Researcher: The target is an archaeal Rho termination factor N-terminal domain-containing protein: MVSGNSNDLERLRLLDIVSQKGIKTLSREELERLQNLLEQKNYSHDAKAQRSKAKLLKQIAIAIYDYDIKYGNSFKTS

The starting binder is a nanobody: QVQLQESGGGLVQPGGSLRLSCAASGFTLGNYEMYWVRQAPEKGLEWVSTISGGRNNTYYKESVKGRFTVSRDNAKNTLYLQMNSLKPEDAAQYYCATDKASPDFRFKVYRGQGTQVTVSS

Structure prediction before any mutation:
Amino acid sequence: MVSGNSNDLERLRLLDIVSQKGIKTLSREELERLQNLLEQKNYSHDAKAQRSKAKLLKQIAIAIYDYDIKYGNSFKTS
Amino acid sequence: QVQLQESGGGLVQPGGSLRLSCAASGFTLGNYEMYWVRQAPEKGLEWVSTISGGRNNTYYKESVKGRFTVSRDNAKNTLYLQMNSLKPEDAAQYYCATDKASPDFRFKVYRGQGTQVTVSS
Repeated sequence: MVSGNSNDLERLRLLDIVSQKGIKTLSREELERLQNLLEQKNYSHDAKAQRSKAKLLKQIAIAIYDYDIKYGNSFKTS
Repeated sequence: QVQLQESGGGLVQPGGSLRLSCAASGFTLGNYEMYWVRQAPEKGLEWVSTISGGRNNTYYKESVKGRFTVSRDNAKNTLYLQMNSLKPEDAAQYYCATDKASPDFRFKVYRGQGTQVTVSS
């Protein structure tokens, strides 16, 4: 996904949920989706935004890992 | 203090035109990618248009291409959406939005209160 489209809306929606309610309220599918959306998003030359992206990607990875530890045998997907 | 305020909505007949405004304060709007989104009562939130930061690269939902034009005036720190050839399906509450990193390295989504567009004969 390379241009402004429904991916921008989906990223905004998920970021708003994280900001207001916390990352733990996202489902595993939503975590994976936000991860993909952030990986594709370049925040230009804004070093603070790029650092915030890196920090959030780490938080998402931890949240997915925690989910898989808790429910992993029930959702064996690769 | 980042604020966005939309205005310019109203009632128009099908085929009519409106220009929406989104006044920004607390940040330089031209440095950021900005979005127009809309919400109708039965359809949820829908992306309409994007304008890139620093450049005038513009993108549109397919159903509004050729009818809607996003632009901005950096001197007024204001984003616009010119809507022509309006259709009943364009009726919605319209919001401008952006996602920015705050100084504490958290992402925040900023969006105004919206402005209502009603299209009826």

Where do they meet?

Modeller: The nanobody covers a target helix bearing Asp8, Arg11 and leucines 9, 12 and 15, a loop with Lys41 and Tyr43, and another helix around Ser52. Numbering is sequential along each chain, with no antibody scheme. All structures are computer-generated, and binding effects are predicted from them rather than measured.

Researcher: What is your best estimate for Glu33Arg with Tyr59Arg: stronger, weaker or preserved binding?

Modeller: Far weaker, by this estimate. In CDR1, Glu33 forms a salt bridge with target Lys41, despite lying near Asp8, while Tyr59 in CDR2 rests against target Ser3 and Gly4. The variant cannot be placed reliably. Reversing the charge beside a lysine may hurt, but the two effects aren't separated.

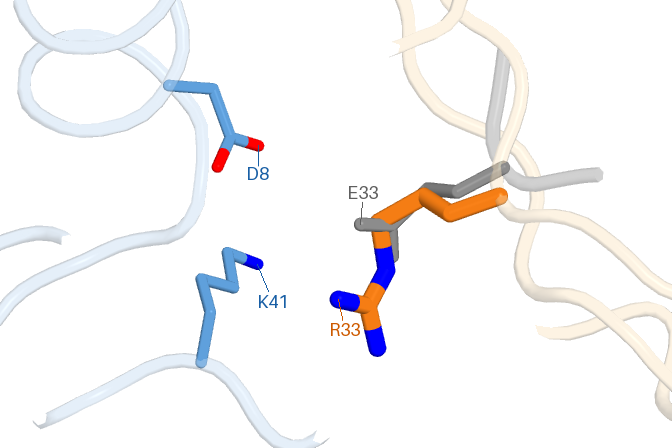
Glu33Arg near target Asp8 and Lys41, with the old side chain gray, the new one orange and target residues blue. The close-ups each come from a single predicted structure, whose polar contacts are dashed; the discussion ignores those that don't recur across predictions.

Researcher: Does binding survive Phe105Val intact?

Modeller: Yes, it is predicted to stay about the same. This CDR3 residue gives up packing against target Lys48 and Arg51 but keeps its backbone hydrogen bond to Ser52, so the ring seems dispensable. The starting design remains the current lead.

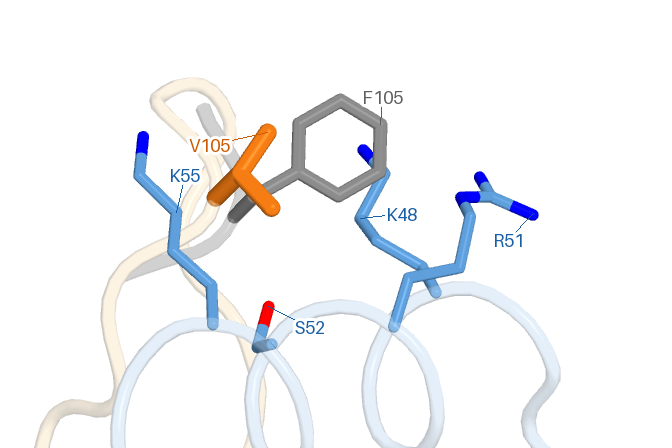
Phe105Val with target Lys48, Arg51, Ser52 and Lys55.

Researcher: Relative to the current lead, would Ala101Pro with Val109Ala be expected to raise or lower binding?

Modeller: Neither, most likely, so the pair isn't kept. In CDR3, Pro101 touches target Lys48 and Ala49 as alanine does, and Ala109 retains target Leu12 and Leu15 but loses Asp16. Binder Phe105 loses its hydrogen bond, while Phe107 gains target Leu38 and Leu56, perhaps compensating.

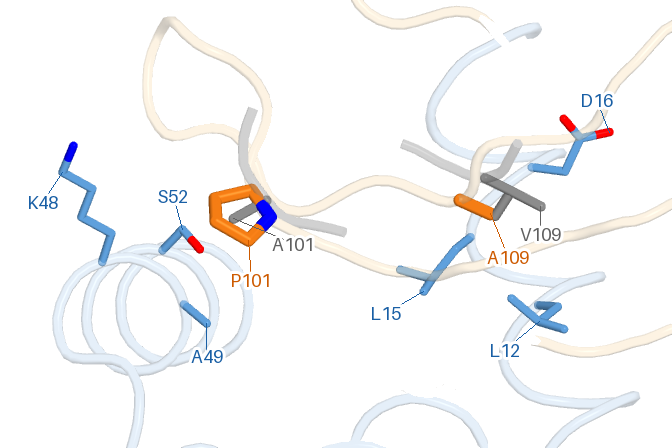
Ala101Pro and Val109Ala with target Leu12, Leu15, Asp16, Lys48 and Ala49.

Researcher: Does Phe107Ala strengthen, weaken or preserve binding?

Modeller: It weakens it greatly, by this estimate. Phe107 in CDR3 lies against target Leu15, Tyr43, Ser52 and Lys53, spanning both helices and the loop. With alanine, no dependable complex emerges, probably because a methyl group cannot fill that space.

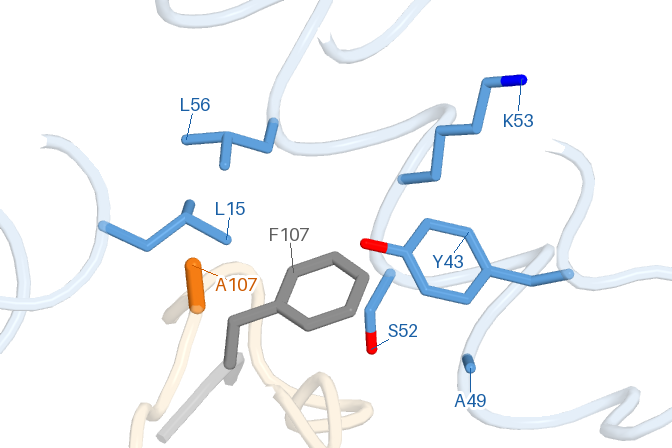
Phe107Ala with target Leu15, Tyr43, Ser52 and Lys53.

Researcher: Does binding come through Thr50Tyr intact?

Modeller: No, predicted binding falls sharply. Thr50 in CDR2 touches target Gly4 and hydrogen-bonds to Asp8. The tyrosine variant has no trustworthy placement, which suggests too little room for a ring.

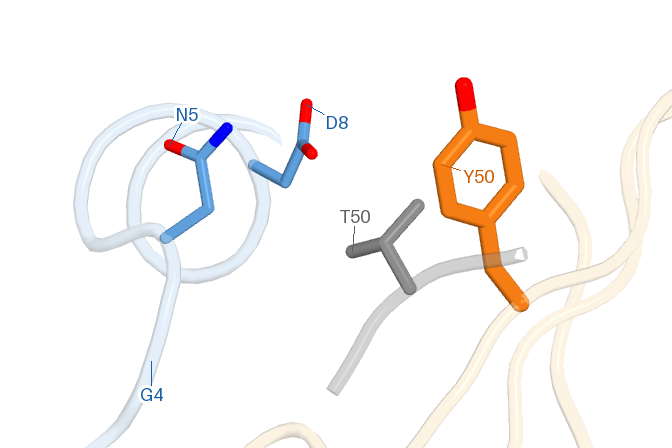
Thr50Tyr with target Gly4, Asn5 and Asp8.

Researcher: Would Val109Ile be expected to raise or lower binding?

Modeller: Lower it, most likely. Isoleucine meets the same target residues as valine: Leu12, Leu15 and Asp16. Elsewhere, binder Phe107 gains target Leu56 and binder Tyr59 loses target Ser3. These shifts don't clearly explain the decline.

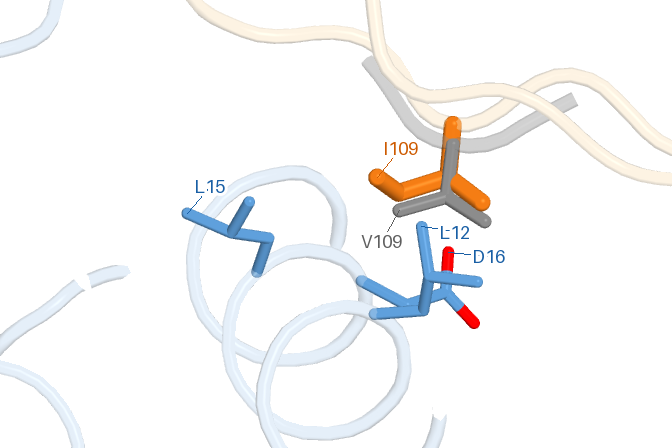
Val109Ile with target Leu12, Leu15 and Asp16.

Researcher: What is your estimate for Thr50Val with Phe105Ala?

Modeller: Much weaker predicted binding, with no well-defined complex. Valine is about threonine's size but lacks the hydroxyl that bonds to target Asp8, and alanine removes the ring lying against target Lys48 and Arg51. The hydroxyl is a plausible cause, though neither mutation is isolated.

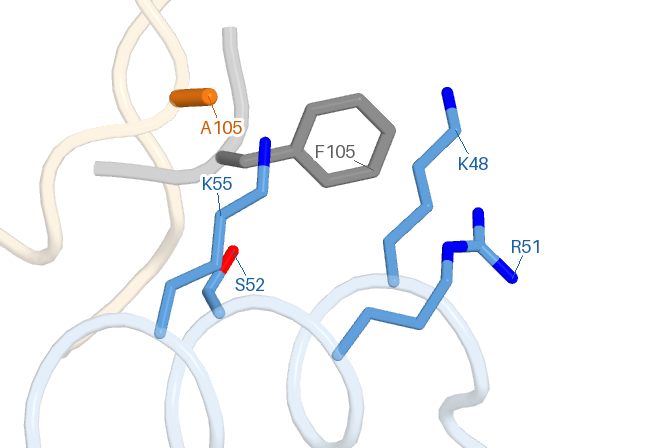
Phe105Ala with target Lys48, Arg51, Ser52 and Lys55.

Researcher: Does binding survive Tyr35Thr with Arg106Pro?

Modeller: Yes, and it is predicted to improve greatly, making this the current lead. In CDR1, Thr35 keeps target Leu12 but gives up tyrosine's contact with Asp8 and hydrogen bonds to Arg11 and Lys41. Binder Glu33 gains a salt bridge to target Arg11, while binder Trp47 and Thr50 add packing against target Ser6 and Asp8, respectively.

In CDR3, Arg106 only grazes target Ser52, whereas Pro106 makes a backbone hydrogen bond to it and packs against both it and Leu56. Binder Ala101 and Phe105 lose some contacts, including the latter's hydrogen bond. Threonine may allow a closer fit and proline may steady the loop, but the credit belongs to the pair.

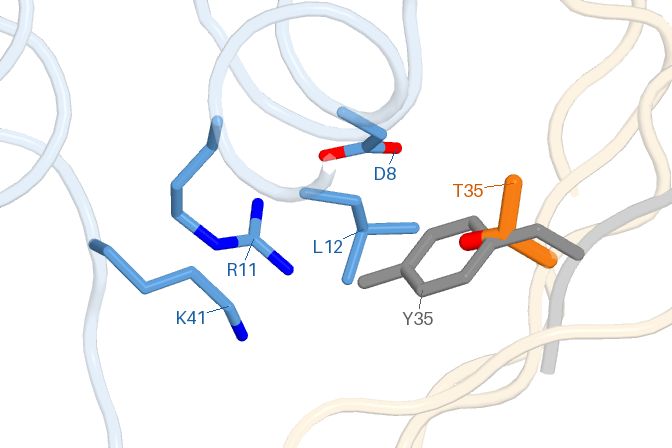
Tyr35Thr with target Asp8, Arg11, Leu12 and Lys41.

Researcher: Against that lead, would you expect Glu33Tyr to raise or lower binding?

Modeller: Lower it, most likely. Tyrosine leans on target Lys41 and hydrogen-bonds to the Asn42 backbone, but that apparently doesn't replace glutamate's salt bridges to Arg11 and Lys41. Binder Val37 and Tyr59 also lose contacts.

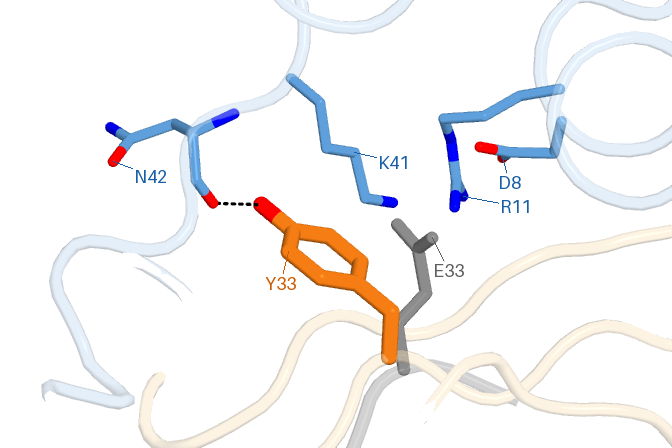
Glu33Tyr with target Asp8, Arg11, Lys41 and Asn42.

Researcher: Does Ala97Tyr with Asp99Asn strengthen, weaken or preserve binding?

Modeller: It weakens it severely, by this estimate. In CDR3, Tyr97 packs against target Leu12, which alanine hardly reaches. Asn99 also touches that leucine but loses aspartate's salt bridge to target Arg11, hydrogen bond to Tyr43 and contact with Leu15. The missing charge is a likely factor, although tyrosine's bulk could contribute.

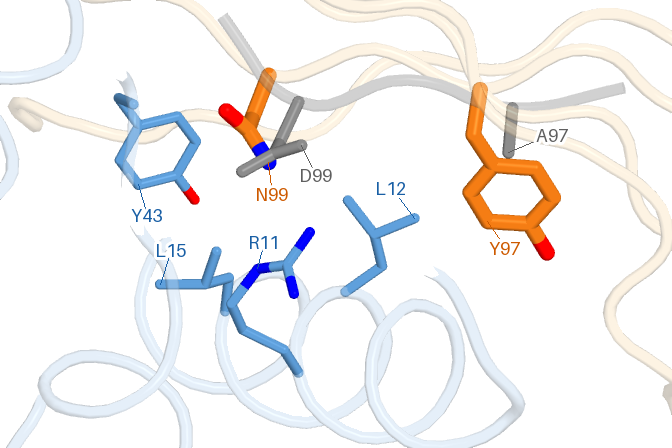
Ala97Tyr and Asp99Asn with target Arg11, Leu12, Leu15 and Tyr43.

Researcher: Does binding survive Gly53Ala intact?

Modeller: Yes, essentially unchanged in the prediction. The added methyl in CDR2 turns a glancing touch on target His45 into packing, without evident benefit. The current lead keeps glycine.

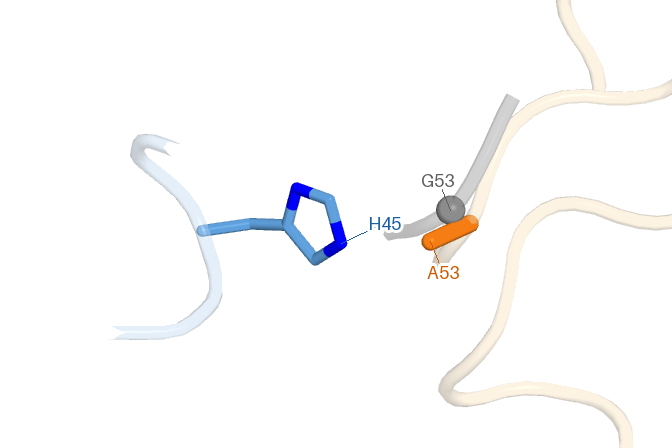
Gly53Ala with target His45.

Researcher: Would Glu33Leu be expected to raise or lower binding?

Modeller: Lower it a great deal, most likely, and the bound arrangement becomes uncertain. Leucine cannot form salt bridges with target Arg11 and Lys41. Together with the tyrosine and arginine variants, this suggests the position needs an acid, even with target Asp8 nearby.

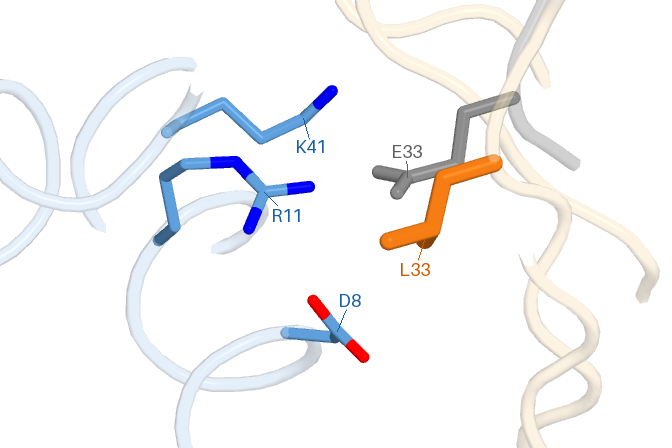
Glu33Leu with target Asp8, Arg11 and Lys41.

Researcher: What is your estimate for Phe105Val on the current lead?

Modeller: It strengthens predicted binding, and this variant becomes the current lead. With Thr35 and Pro106 present, binder Phe105 lies against target Ser19, and valine does too, so the contacts don't explain the gain. The changed surroundings may be why a mutation that is neutral in the starting design helps here.

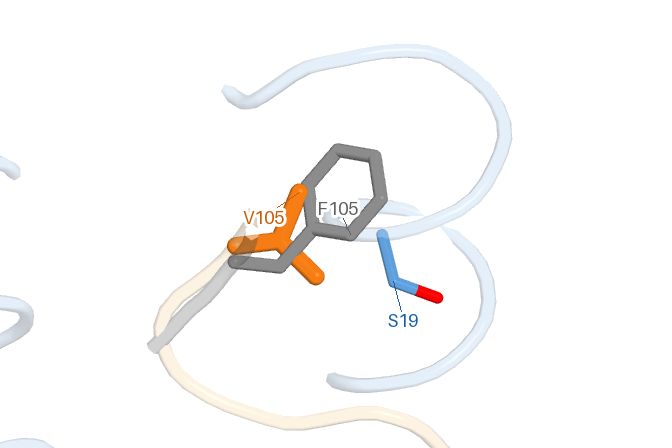
Phe105Val with target Ser19.

Researcher: Does binding in this background survive Ala101Pro with Val109Ala?

Modeller: No, it is predicted to weaken greatly. Residue 101 of the binder shifts from target Lys48 to Ala49 and Ser52. Binder Ala109 loses target Leu15, and binder Phe107 loses target Leu56. That lost hydrophobic packing may outweigh the gains, which include a salt bridge from binder Asp99 to target Lys41. A pair tolerated in one background can be costly in another.

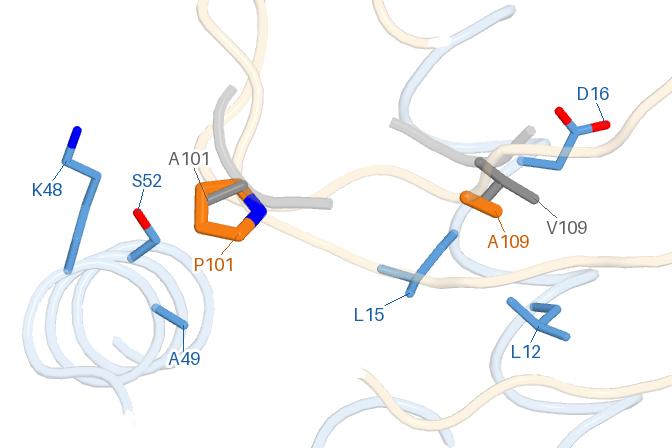
Ala101Pro and Val109Ala with target Leu12, Leu15, Lys48, Ala49 and Ser52.

Researcher: Would you expect Thr98Tyr to raise or lower binding?

Modeller: Neither, most likely, and it isn't carried forward. Both side chains at this CDR3 position merely brush target Leu12, so the ring appears to add nothing to the interface.

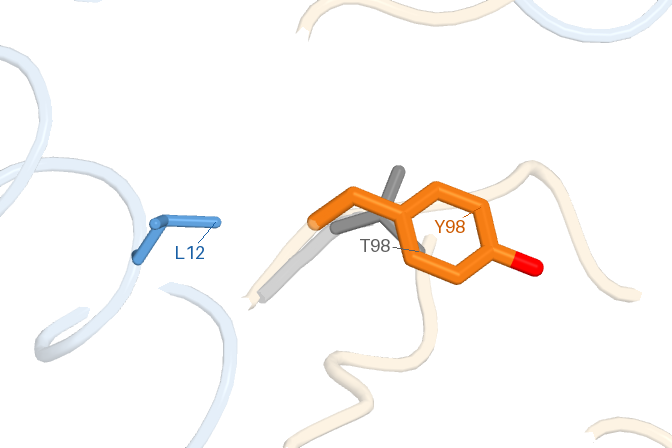
Thr98Tyr with target Leu12.

Researcher: Does Lys108His strengthen, weaken or preserve binding?

Modeller: It weakens it sharply, by this estimate. Lys108 in CDR3 has no consistent target contact. Histidine picks up target Ser19, while binder Pro106 loses packing against target Ser52. So small a change hardly explains the drop, though an effect on loop shape or charge is possible.

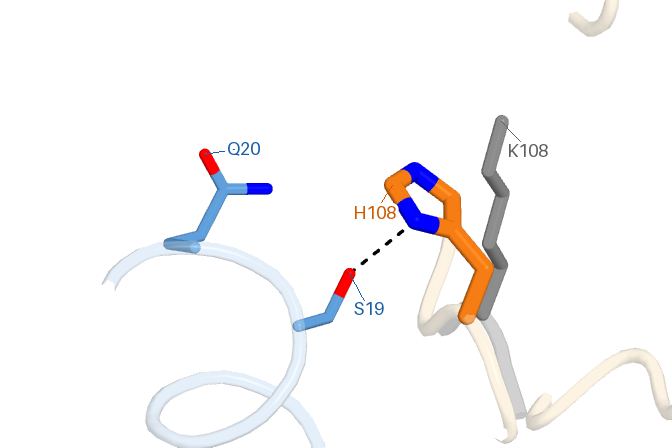
Lys108His with target Ser19 and Gln20.

Researcher: Does binding come through Tyr32Leu with Phe107Ile intact?

Modeller: No, modelled binding weakens. Leu32 in CDR1 packs against target Asp46, which tyrosine scarcely touches. Ile107 keeps most of phenylalanine's contacts but loses target Ala49. A branched side chain may fit less well than a flat ring, but either mutation could be responsible.

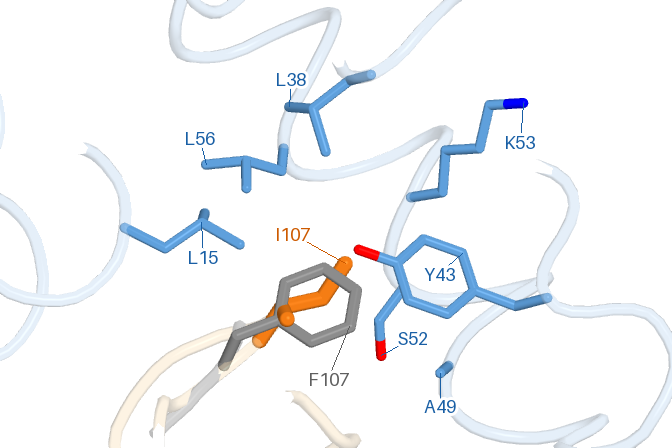
Phe107Ile with target Leu15, Tyr43, Ala49, Ser52, Lys53 and Leu56.

Researcher: Would Thr35Tyr with Phe107Leu be expected to raise or lower binding?

Modeller: Lower it, most likely. Tyr35 regains its hydrogen bonds to target Arg11 and Lys41, but binder Glu33 loses its bridge to that arginine, and binder Thr50 its packing against target Asp8. Binder Leu107 and Pro106 both lose target Leu56. This fits tyrosine competing with Glu33 for the arginine, although the leucine may share the blame.

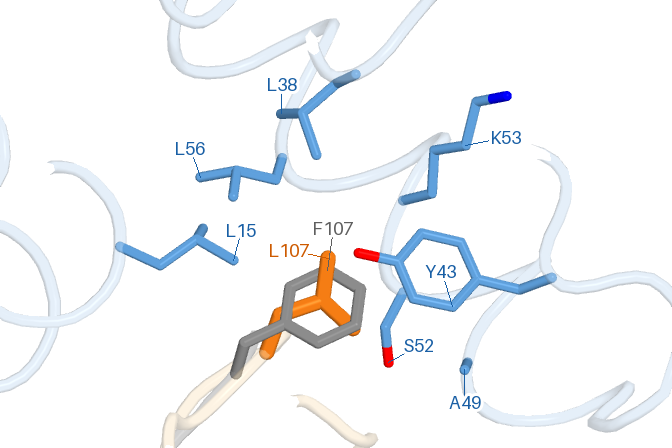
Phe107Leu with target Leu15, Tyr43, Ala49, Ser52, Lys53 and Leu56.

Researcher: Which design comes out best overall?

Modeller: The one carrying Tyr35Thr, Phe105Val and Arg106Pro, which is predicted to bind far better than the start: QVQLQESGGGLVQPGGSLRLSCAASGFTLGNYEMTWVRQAPEKGLEWVSTISGGRNNTYYKESVKGRFTVSRDNAKNTLYLQMNSLKPEDAAQYYCATDKASPDVPFKVYRGQGTQVTVSS

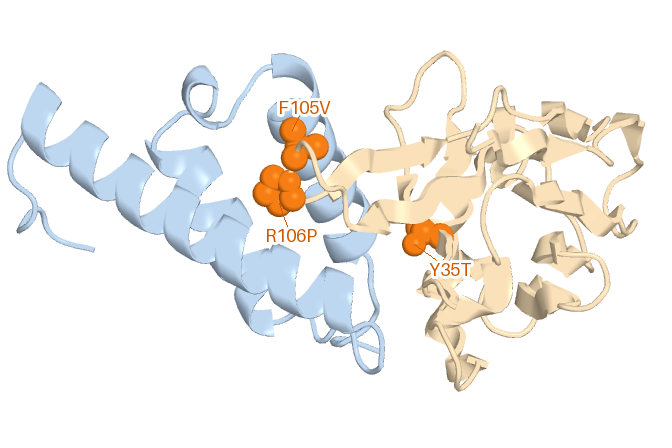
The final complex, with the target pale blue, the binder pale orange and side chains that differ from the start as orange spheres.

Researcher: What does this target want from a binder?

Modeller: The predictions favor acids at binder positions 33 and 99, both pairing with target Arg11, with Glu33 also reaching target Lys41 and Asp99 bonding to target Tyr43. They favor hydrophobic cover for the target's leucines: framework Val37, Leu45 and Trp47 over Leu9, binder Val109 over Leu12 and Leu15, and the binder's Phe107 ring between Leu15 and Leu56. Binder position 50 suits a small side chain with a hydroxyl for target Asp8. Thr35 and Pro106 are favored together, and with them valine at 105.

On the binder, the predictions argue against removing either acid, shrinking Phe107, enlarging Thr50 or Val109, or replacing Lys108 with histidine. Extra contact alone is no guarantee of better predicted binding, and a neutral mutation deserves another look once its neighbors change.